Antibody Fv substitutions against a carrier domain-containing protein

The starting design is an antibody Fv that sits across helices and adjoining loops of its target, a carrier domain-containing protein. Everything said here about binding comes from prediction, with structures and outcomes alike computed rather than measured.

Target sequence: MTAPLPDALDDLVLRHVAAALGIAPADVDPTGDLAGLGLGSVQVLALLGDLEDALGVDLDPEAVVDNPTPRALAEHLRSVVDVPGTAA

Starting design: VH: QVQLVQSGAEVKKPGASVKVSCKASGYTFIDSALHWVRQAPGQGLEWMGRILTVYGVAKYAPRLQDRVTMTRDTSTSTVYMELSSLRSEDTAVYYCARHAKRPGYDDYWGQGTTVTVSS VL: DVVMTQSPLSLPVTLGQPASISCKSSQSLVSSAGKTRLNWFQQRPGQSPRRLIYEASNRASGVPDRFSGSGSGTDFTLKISRVEAEDVGVYYCMQDLNGTSTFGQGTRLEIK

A model of the two together, with the target as the first chain:
């Protein structure tokens, strides 16, 4: 894979989802719907704010509606963030 | 508490390079971007660039893009700003800064690093 | 490049009187998420800058309510309802749209 550092975004999303739920990152199902994992609307807004701070972008709240799992959200973030090129 | 501690003052000749460090503590380093801002004596603030510490990816002010490089070291929670081909107008105080984690929260600034370029 | 233009650049004010600073951007500062990415900073003599206003009109933590921001799109104003001695310093508008930033030239506020 010549893709940039996709694991860093997955990790970032999982850590902040886990923090919002009060559980360990390893216990977050990356394919589970965020609402089904227990995130209410306030926690989703906090999650978006945390991601904006880390990534230097403004995120549309609809990003979670359109990308409702940790995995889908991380993939969306890859499309809006300048991630480094191939491994050297 | 959040702290940004910068390296000490530098005196350089024209044509040289300078590398200023900024060590972060009191928060999870990869959770916030860090910015570099400079201020020449008697002059205004100039944004130089920012680095996403999660990736080490930077964006630079267009005026400086050819001469500035920002890097980070996650193992030491430190960012670096290197400015090459120094000129007398690069004489300034250089600040690193962390913007608030969420809008409306406090910003944190390093203490500043004076770089003097003498001809 | 987004250009930020402040006026006036020098603002002598009588203690207790209002002050008003204008900032214009060369393009709209409204992000795709609908946020207006305009900030105001204060730099007191000998100090690092301090954010006063974010998202055009919101006061940052600990900022007195005599400071207010207004405007939208490309035209913005910082107002101080009654200038106090501690307000002496330089005021900057700053855009932070799309992960980059630009400061205005600064407005130096002095007490007459």
């Amino acid at each position: 894979m010549t893709a940039p550092l996709p694991d860093a975004l997955d990790d970032l999303v999982l850590r902040h989802v886990a923090a919002a739920l009060g559980i360990a990152p390893a216990d977050v199902d990356p394919t589970g719907d965020l609402a089904g994992l227990g995130l209410g609307s306030v926690q989703v807004l906090a999650l978006l704010g945390d991601l904006e701070d880390a990534l230097g972008v403004d995120l549309d709240p609809e990003a979670v509606v359109d990308n409702p799992t940790p995995r889908a959200l991380a993939e969306h973030l890859r499309s809006v963030v300048d991630v480094p090129g191939t491994a050297a | 508490q959040v702290q940004l501690v910068q390296s000490g003052a530098e005196v350089k000749k024209p044509g040289a390079s300078v590398k200023v460090s900024c060590k972060a503590s009191g928060y999870t380093f990869i959770d916030s971007a860090l910015h570099w801002v400079r201020q020449a004596p008697g002059q205004g603030l100039e944004w130089m660039g920012r680095i996403l510490t999660v990736y080490g990816v930077a964006k630079y002010a267009p005026r400086l893009q050819d001469r500035v490089t920002m890097t980070r070291d996650t193992s030491t929670s430190t960012v670096y700003m290197e400015l090459s081909s120094l000129r007398s107008e690069d004489t300034a105080v250089y600040y690193c800064a962390r913007h608030a984690k969420r809008p409306g929260y406090d910003d944190y600034w390093g203490q500043g690093t004076t770089v003097t370029v003498s001809s | 490049d987004v250009v930020m233009t402040q006026s006036p650049l020098s603002l002598p004010v009588t203690l207790g009187q209002p002050a008003s600073i204008s900032c214009k951007s060369s393009q709209s500062l409204v992000s795709s998420a609908g946020k207006t990415r305009l900030n105001w900073f204060q730099q007191r003599p000998g100090q690092s800058p301090r954010r006063l206003i974010y998202e055009a009109s919101n006061r940052a933590s600990g900022v007195p309510d005599r400071f207010s921001g207004s405007g939208s799109g490309t035209d913005f104003t910082l107002k101080i309802s009654r200038v106090e001695a501690e307000d002496v310093g330089v005021y900057y508008c700053m855009q932070d749209l799309n992960g980059t930033s630009t400061f205005g030239q600064g407005t130096r506020l002095e007490i007459k």

Numbering is sequential along each chain. In CDR-H1, heavy-chain Asp31 forms a salt bridge with target Arg15 and a hydrogen bond to target His16. CDR-H2 covers a hydrophobic patch that includes target Ala8, Leu9 and Leu55. An acidic stretch meets basic side chains: heavy-chain Arg102 pairs with target Asp50, and light-chain Lys35 and Arg37 with target Glu52 and Asp58, respectively. Each design is made from, and compared with, the current lead, initially this Fv.

1. Heavy-chain Leu52→Phe has a strongly negative predicted effect. The CDR-H2 leucine rests against target Leu55, whereas the variant cannot be placed reliably on the target. A rigid aromatic ring may be too bulky for this spot.

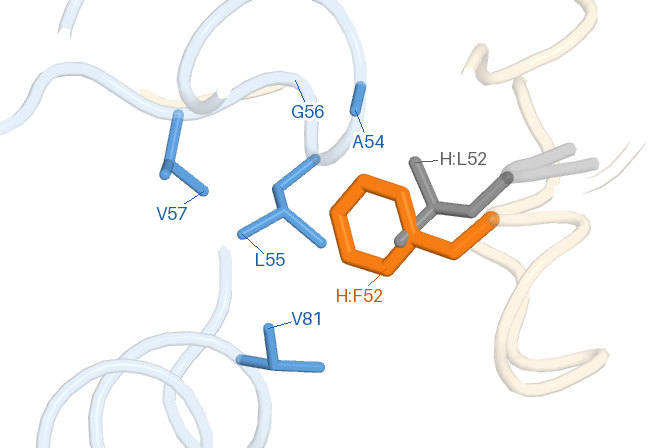
Heavy-chain Leu52→Phe, with the old side chain gray, the new one orange, and target residues including Leu55 and Val81 blue. Throughout, dashed lines are the polar contacts of just the one model drawn; some don't hold up in repeat predictions, and the text doesn't count them.

2. For heavy-chain Thr28→Arg + Asp31→Asn + Val54→Lys, the predicted effect is strongly negative. In the current lead, Thr28 grazes target Arg15, Asp31 pairs with it, and Val54 borders the hydrophobic patch. No dependable binding arrangement emerges afterward. Adding positive charge and removing an acid near an arginine could be unfavorable, but the three contributions cannot be separated.

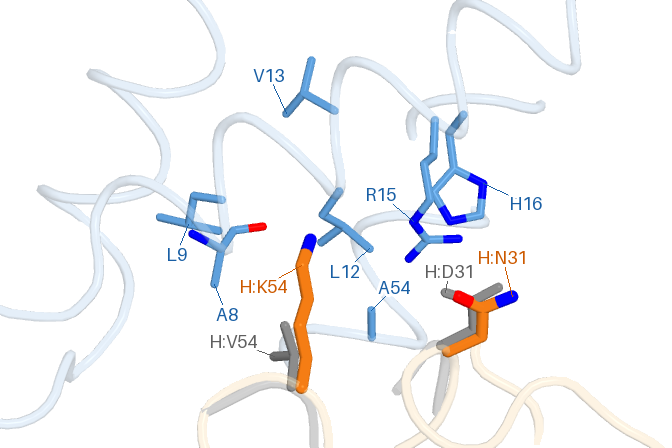
Heavy-chain Asp31→Asn and Val54→Lys, overlaid on the earlier design's pose, with target Ala8, Leu12, Arg15 and His16.

3. Heavy-chain Asp31→Trp + light-chain Lys35→Arg + light-chain Gly99→Tyr comes out strongly negative. The original residues bridge to target Arg15, bridge to target Glu52 and brush target Gly56, respectively. The variant's position is too uncertain to read contacts from, though the missing acid and two large rings are plausible causes.

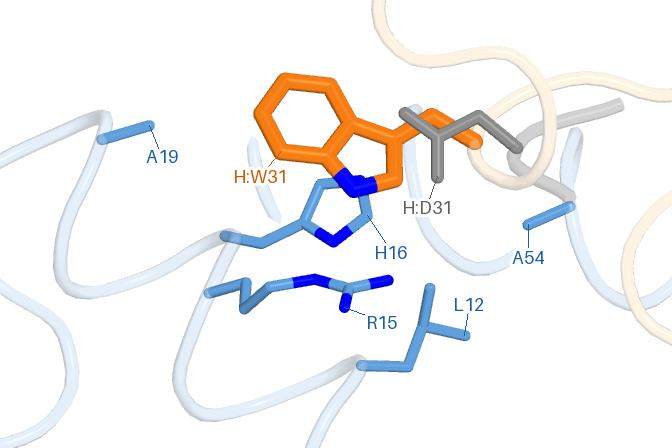
Heavy-chain Asp31→Trp beside target Leu12, Arg15 and His16.

4. Heavy-chain Ala33→Asn is predicted to be about neutral and is not kept. Both residues hydrogen-bond to target Asp53 backbone to backbone, which may explain why the swap matters little. Light-chain Ser31 loses its hydrogen bond to target Asp58 without evident cost.

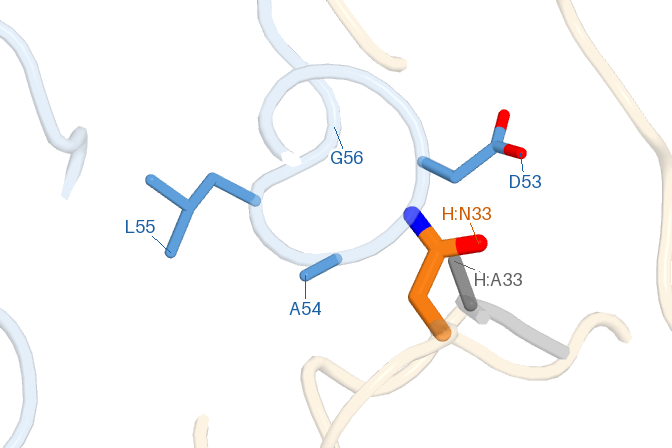
Heavy-chain Ala33→Asn with target Asp53 through Gly56.

5. With heavy-chain Ser32→Tyr, the predicted effect is strongly positive, and this becomes the current lead. The CDR-H1 serine hardly reaches target Asp53 and Ala54, while tyrosine packs against Asp53. Heavy-chain Arg102 gains a salt bridge to that same aspartate and contact with target Gly49, and heavy-chain Val54 meets target Ala8, although contacts with target Pro84 and Asp58 drop away. The ring probably fills a gap and helps seat the neighboring loops.

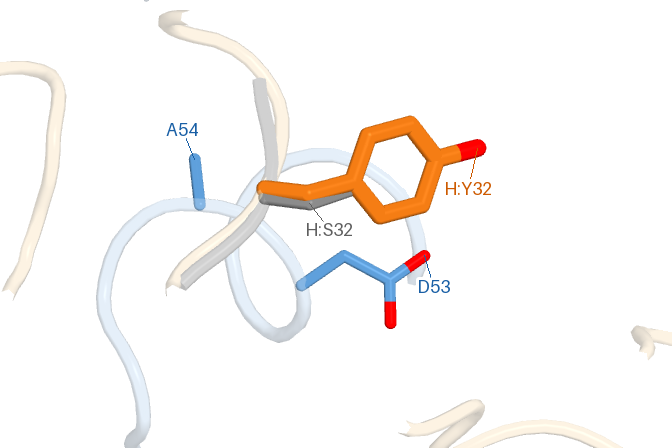
Heavy-chain Ser32→Tyr next to target Asp53 and Ala54.

6. Heavy-chain Asp31→Trp + Tyr55→Trp + Arg102→Ser has a large negative predicted effect. It removes the side chains that bridge to target Arg15, Asp50 and Asp53, and enlarges the ring lying on target Leu9 and Val81. No convincing complex is modelled. The lost charge pairs are a likely reason, without any one substitution being isolated.

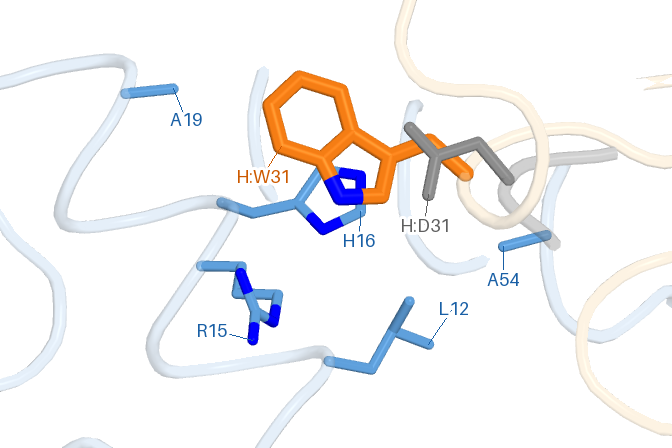
Heavy-chain Asp31→Trp with target Arg15, His16 and Ala54.

7. The prediction for heavy-chain Tyr32→Phe + Leu52→Val + Lys59→Tyr is positive, so all three carry forward. Phe32 still lies against target Asp53, suggesting that the hydroxyl is dispensable. Val52 keeps target Leu55 but gives up Val81, and Tyr59 skims target Val81 and Asp82 where lysine had no lasting contact. Heavy-chain Arg50 now hydrogen-bonds to the backbone of target Leu55 and touches Gly56, and heavy-chain Ile30 packs against target Arg15. Some polar contacts to target Gly56 and Asp58 are lost, and the net gain belongs to the set.

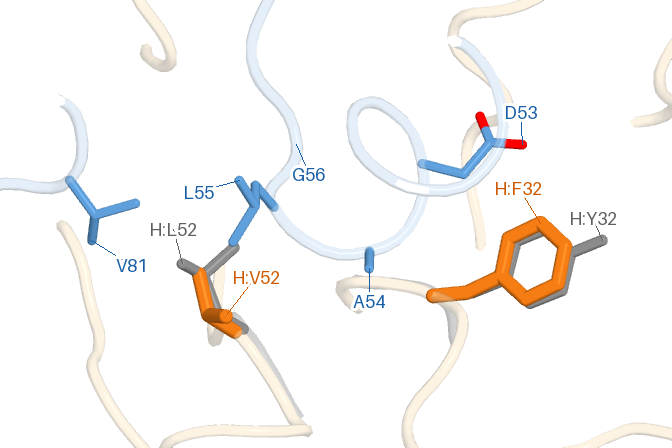
Heavy-chain Leu52→Val and Tyr32→Phe with target Asp53, Leu55 and Val81.

8. Heavy-chain Phe32→Val has a negative predicted effect. Packing against target Asp53 dwindles to a glancing touch, and a regained salt bridge from heavy-chain Lys101 to target Asp58 does not compensate. Like serine, valine seems too short to fill this space.

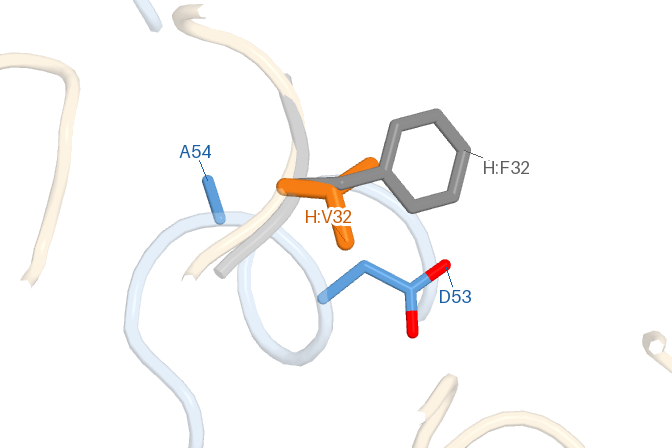
Heavy-chain Phe32→Val beside target Asp53 and Ala54.

9. For heavy-chain Asp31→Asn, the prediction is negative. Asparagine keeps the hydrogen bonds to target His16 and the Ala54 backbone, but the salt bridge with target Arg15 becomes an ordinary hydrogen bond. Since the two side chains are nearly the same shape, this points to the charge itself being useful.

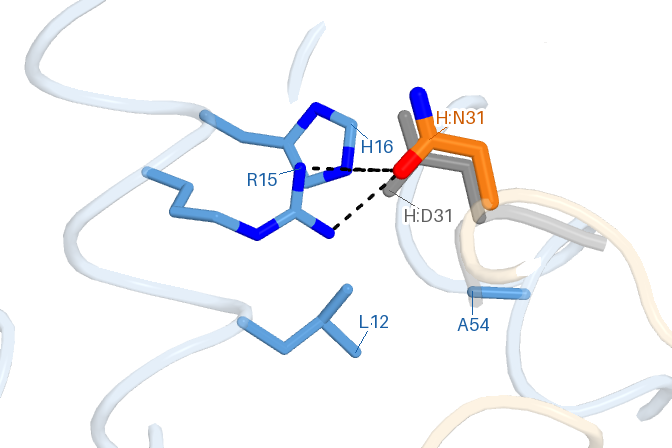
Heavy-chain Asp31→Asn with target Arg15, His16 and Ala54.

10. Heavy-chain Phe32→Val + Arg102→Tyr + Tyr105→Trp gives a strongly negative prediction. Phe32 packs against target Asp53 and Arg102 bridges to target Asp50 and Asp53, while Tyr105 has no consistent contact. The variant finds no trustworthy placement. Val32 is unfavorable alone, and taking the arginine away from two acids plausibly adds to the damage.

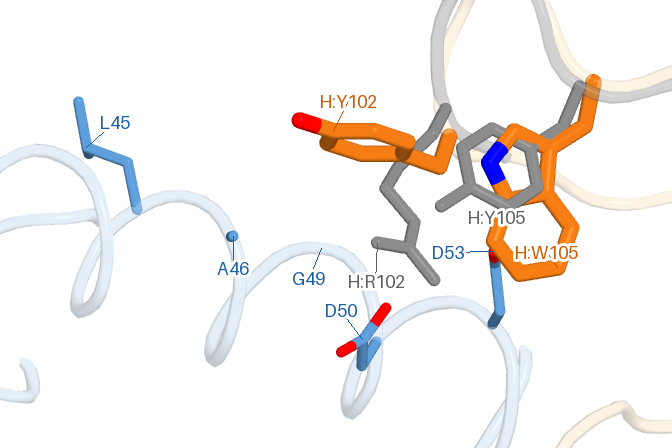
Heavy-chain Arg102→Tyr and Tyr105→Trp with target Gly49, Asp50 and Asp53.

11. With heavy-chain Asp31→Ile, the predicted effect is strongly negative. Isoleucine retains the backbone bond to target Ala54 and leans on target His16, but loses both the His16 hydrogen bond and the Arg15 salt bridge. The order of aspartate, then asparagine, then isoleucine suggests that this site rewards both charge and side-chain hydrogen bonding.

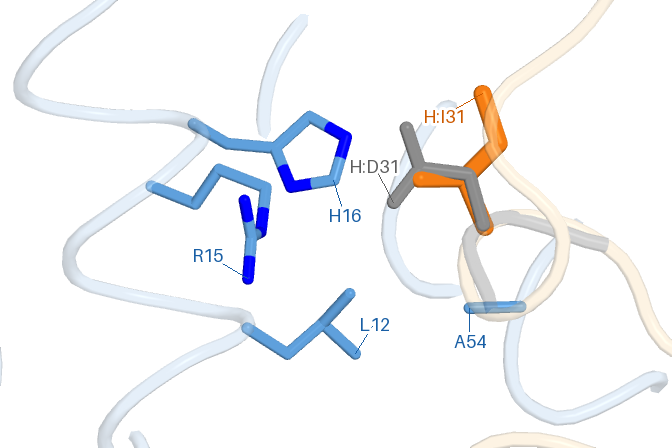
Heavy-chain Asp31→Ile near target Leu12, Arg15 and His16.

12. Heavy-chain Gly104→Lys has a positive predicted effect and joins the current lead. Neither residue at this CDR-H3 position makes a persistent target contact, so direct contacts do not explain the gain. Heavy-chain Ala33 does add a backbone hydrogen bond to target Ala54. Lysine might restrain the loop or complement the target's negative charge from a distance.

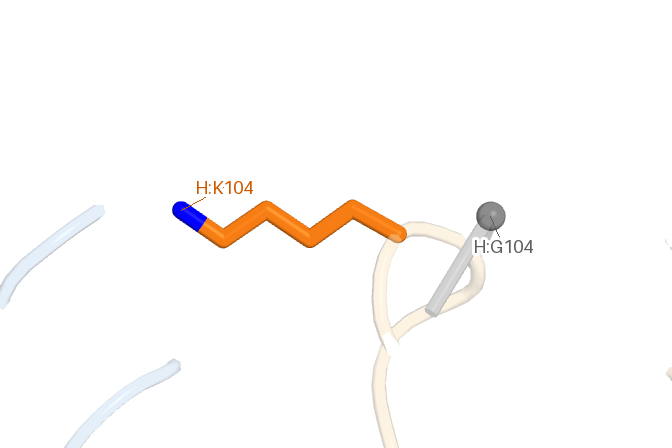
Heavy-chain Gly104→Lys, with no target residue near enough to be drawn.

13. Heavy-chain Ile30→Tyr comes out negative. The CDR-H1 isoleucine packs against target Arg15, whereas tyrosine only grazes target Leu12, Arg15 and Ala54. A compact, branched side chain apparently fits against the arginine better than a long, flat one.

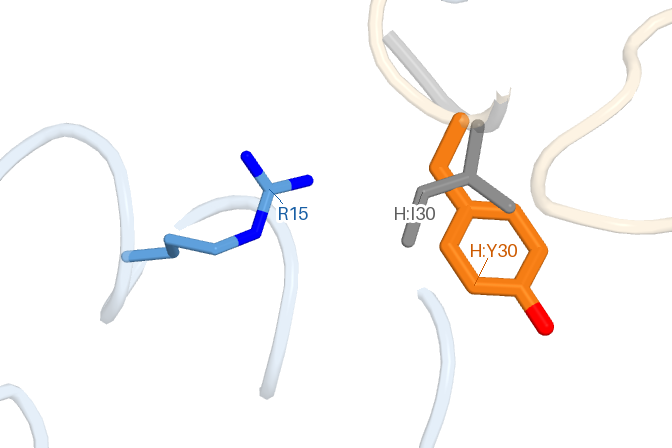
Heavy-chain Ile30→Tyr beside target Arg15.

14. For light-chain Gly99→Ile, the predicted effect is negative. The CDR-L3 glycine lightly touches target Gly56 and Val57, and isoleucine holds no stable contact. Heavy-chain Ala33 also loses its backbone bond to target Ala54, and heavy-chain Tyr59 its contact with target Pro84. Glycine's small size or backbone freedom may help the Fv settle into place.

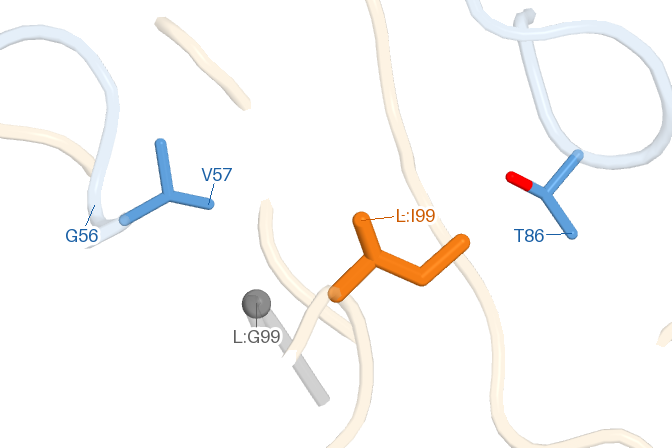
Light-chain Gly99→Ile with target Gly56, Val57 and Thr86.

15. Heavy-chain Tyr55→Val gives a positive prediction and is kept. Tyrosine spans target Leu9 and Val81. Valine keeps the Leu9 contact, while heavy-chain Val57 takes over at target Val81. The smaller side chain may let CDR-H2 fit the hydrophobic patch more snugly.

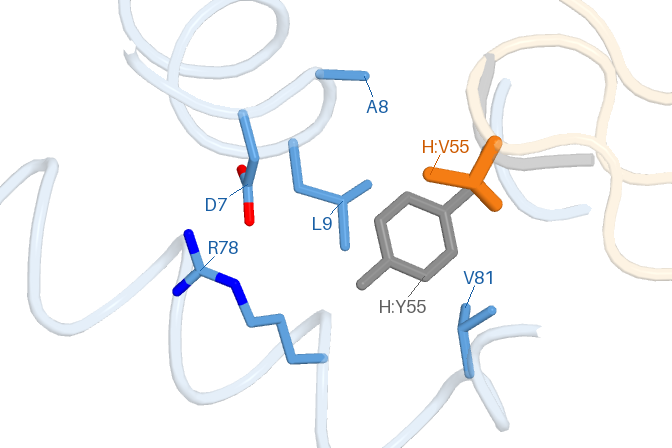
Heavy-chain Tyr55→Val with target Ala8, Leu9 and Val81.

Design 15 is the best overall, with a confidently modelled interface and far better predicted binding than the start. It carries heavy-chain Ser32→Phe + Leu52→Val + Tyr55→Val + Lys59→Tyr + Gly104→Lys, and its light chain is unchanged.

Final design: VH: QVQLVQSGAEVKKPGASVKVSCKASGYTFIDFALHWVRQAPGQGLEWMGRIVTVVGVAYYAPRLQDRVTMTRDTSTSTVYMELSSLRSEDTAVYYCARHAKRPKYDDYWGQGTTVTVSS VL: DVVMTQSPLSLPVTLGQPASISCKSSQSLVSSAGKTRLNWFQQRPGQSPRRLIYEASNRASGVPDRFSGSGSGTDFTLKISRVEAEDVGVYYCMQDLNGTSTFGQGTRLEIK

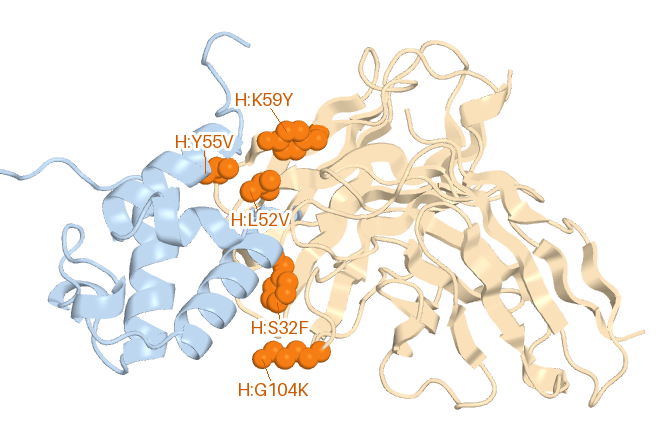
The whole final complex, with the target pale blue, the binder pale orange, and side chains that differ from the start as orange spheres.

Against this target, the predictions most clearly favor an aspartate at heavy-chain 31, facing target Arg15 and His16, and an aromatic ring at heavy-chain 32, against target Asp53. They also prefer isoleucine to tyrosine at heavy-chain 30 and lysine to glycine at heavy-chain 104. Compact aliphatic side chains suit the hydrophobic patch: the best design has valines at heavy-chain 52, 54, 55 and 57, though only the one at 55 shows a benefit in isolation. Heavy-chain Ala33 and Arg50 add hydrogen bonds to the target's backbone.

Along the acidic stretch, the favored designs retain basic residues, with heavy-chain Lys101 and Arg102 around target Asp50, Glu52 and Asp53, and light-chain Lys35 and Arg37 at target Glu52 and Asp58. Their importance is inferred mainly from contacts, since none is substituted alone.

The predictions argue against neutralizing heavy-chain 31, shrinking heavy-chain 32, placing phenylalanine at heavy-chain 52, or adding bulk at light-chain Gly99.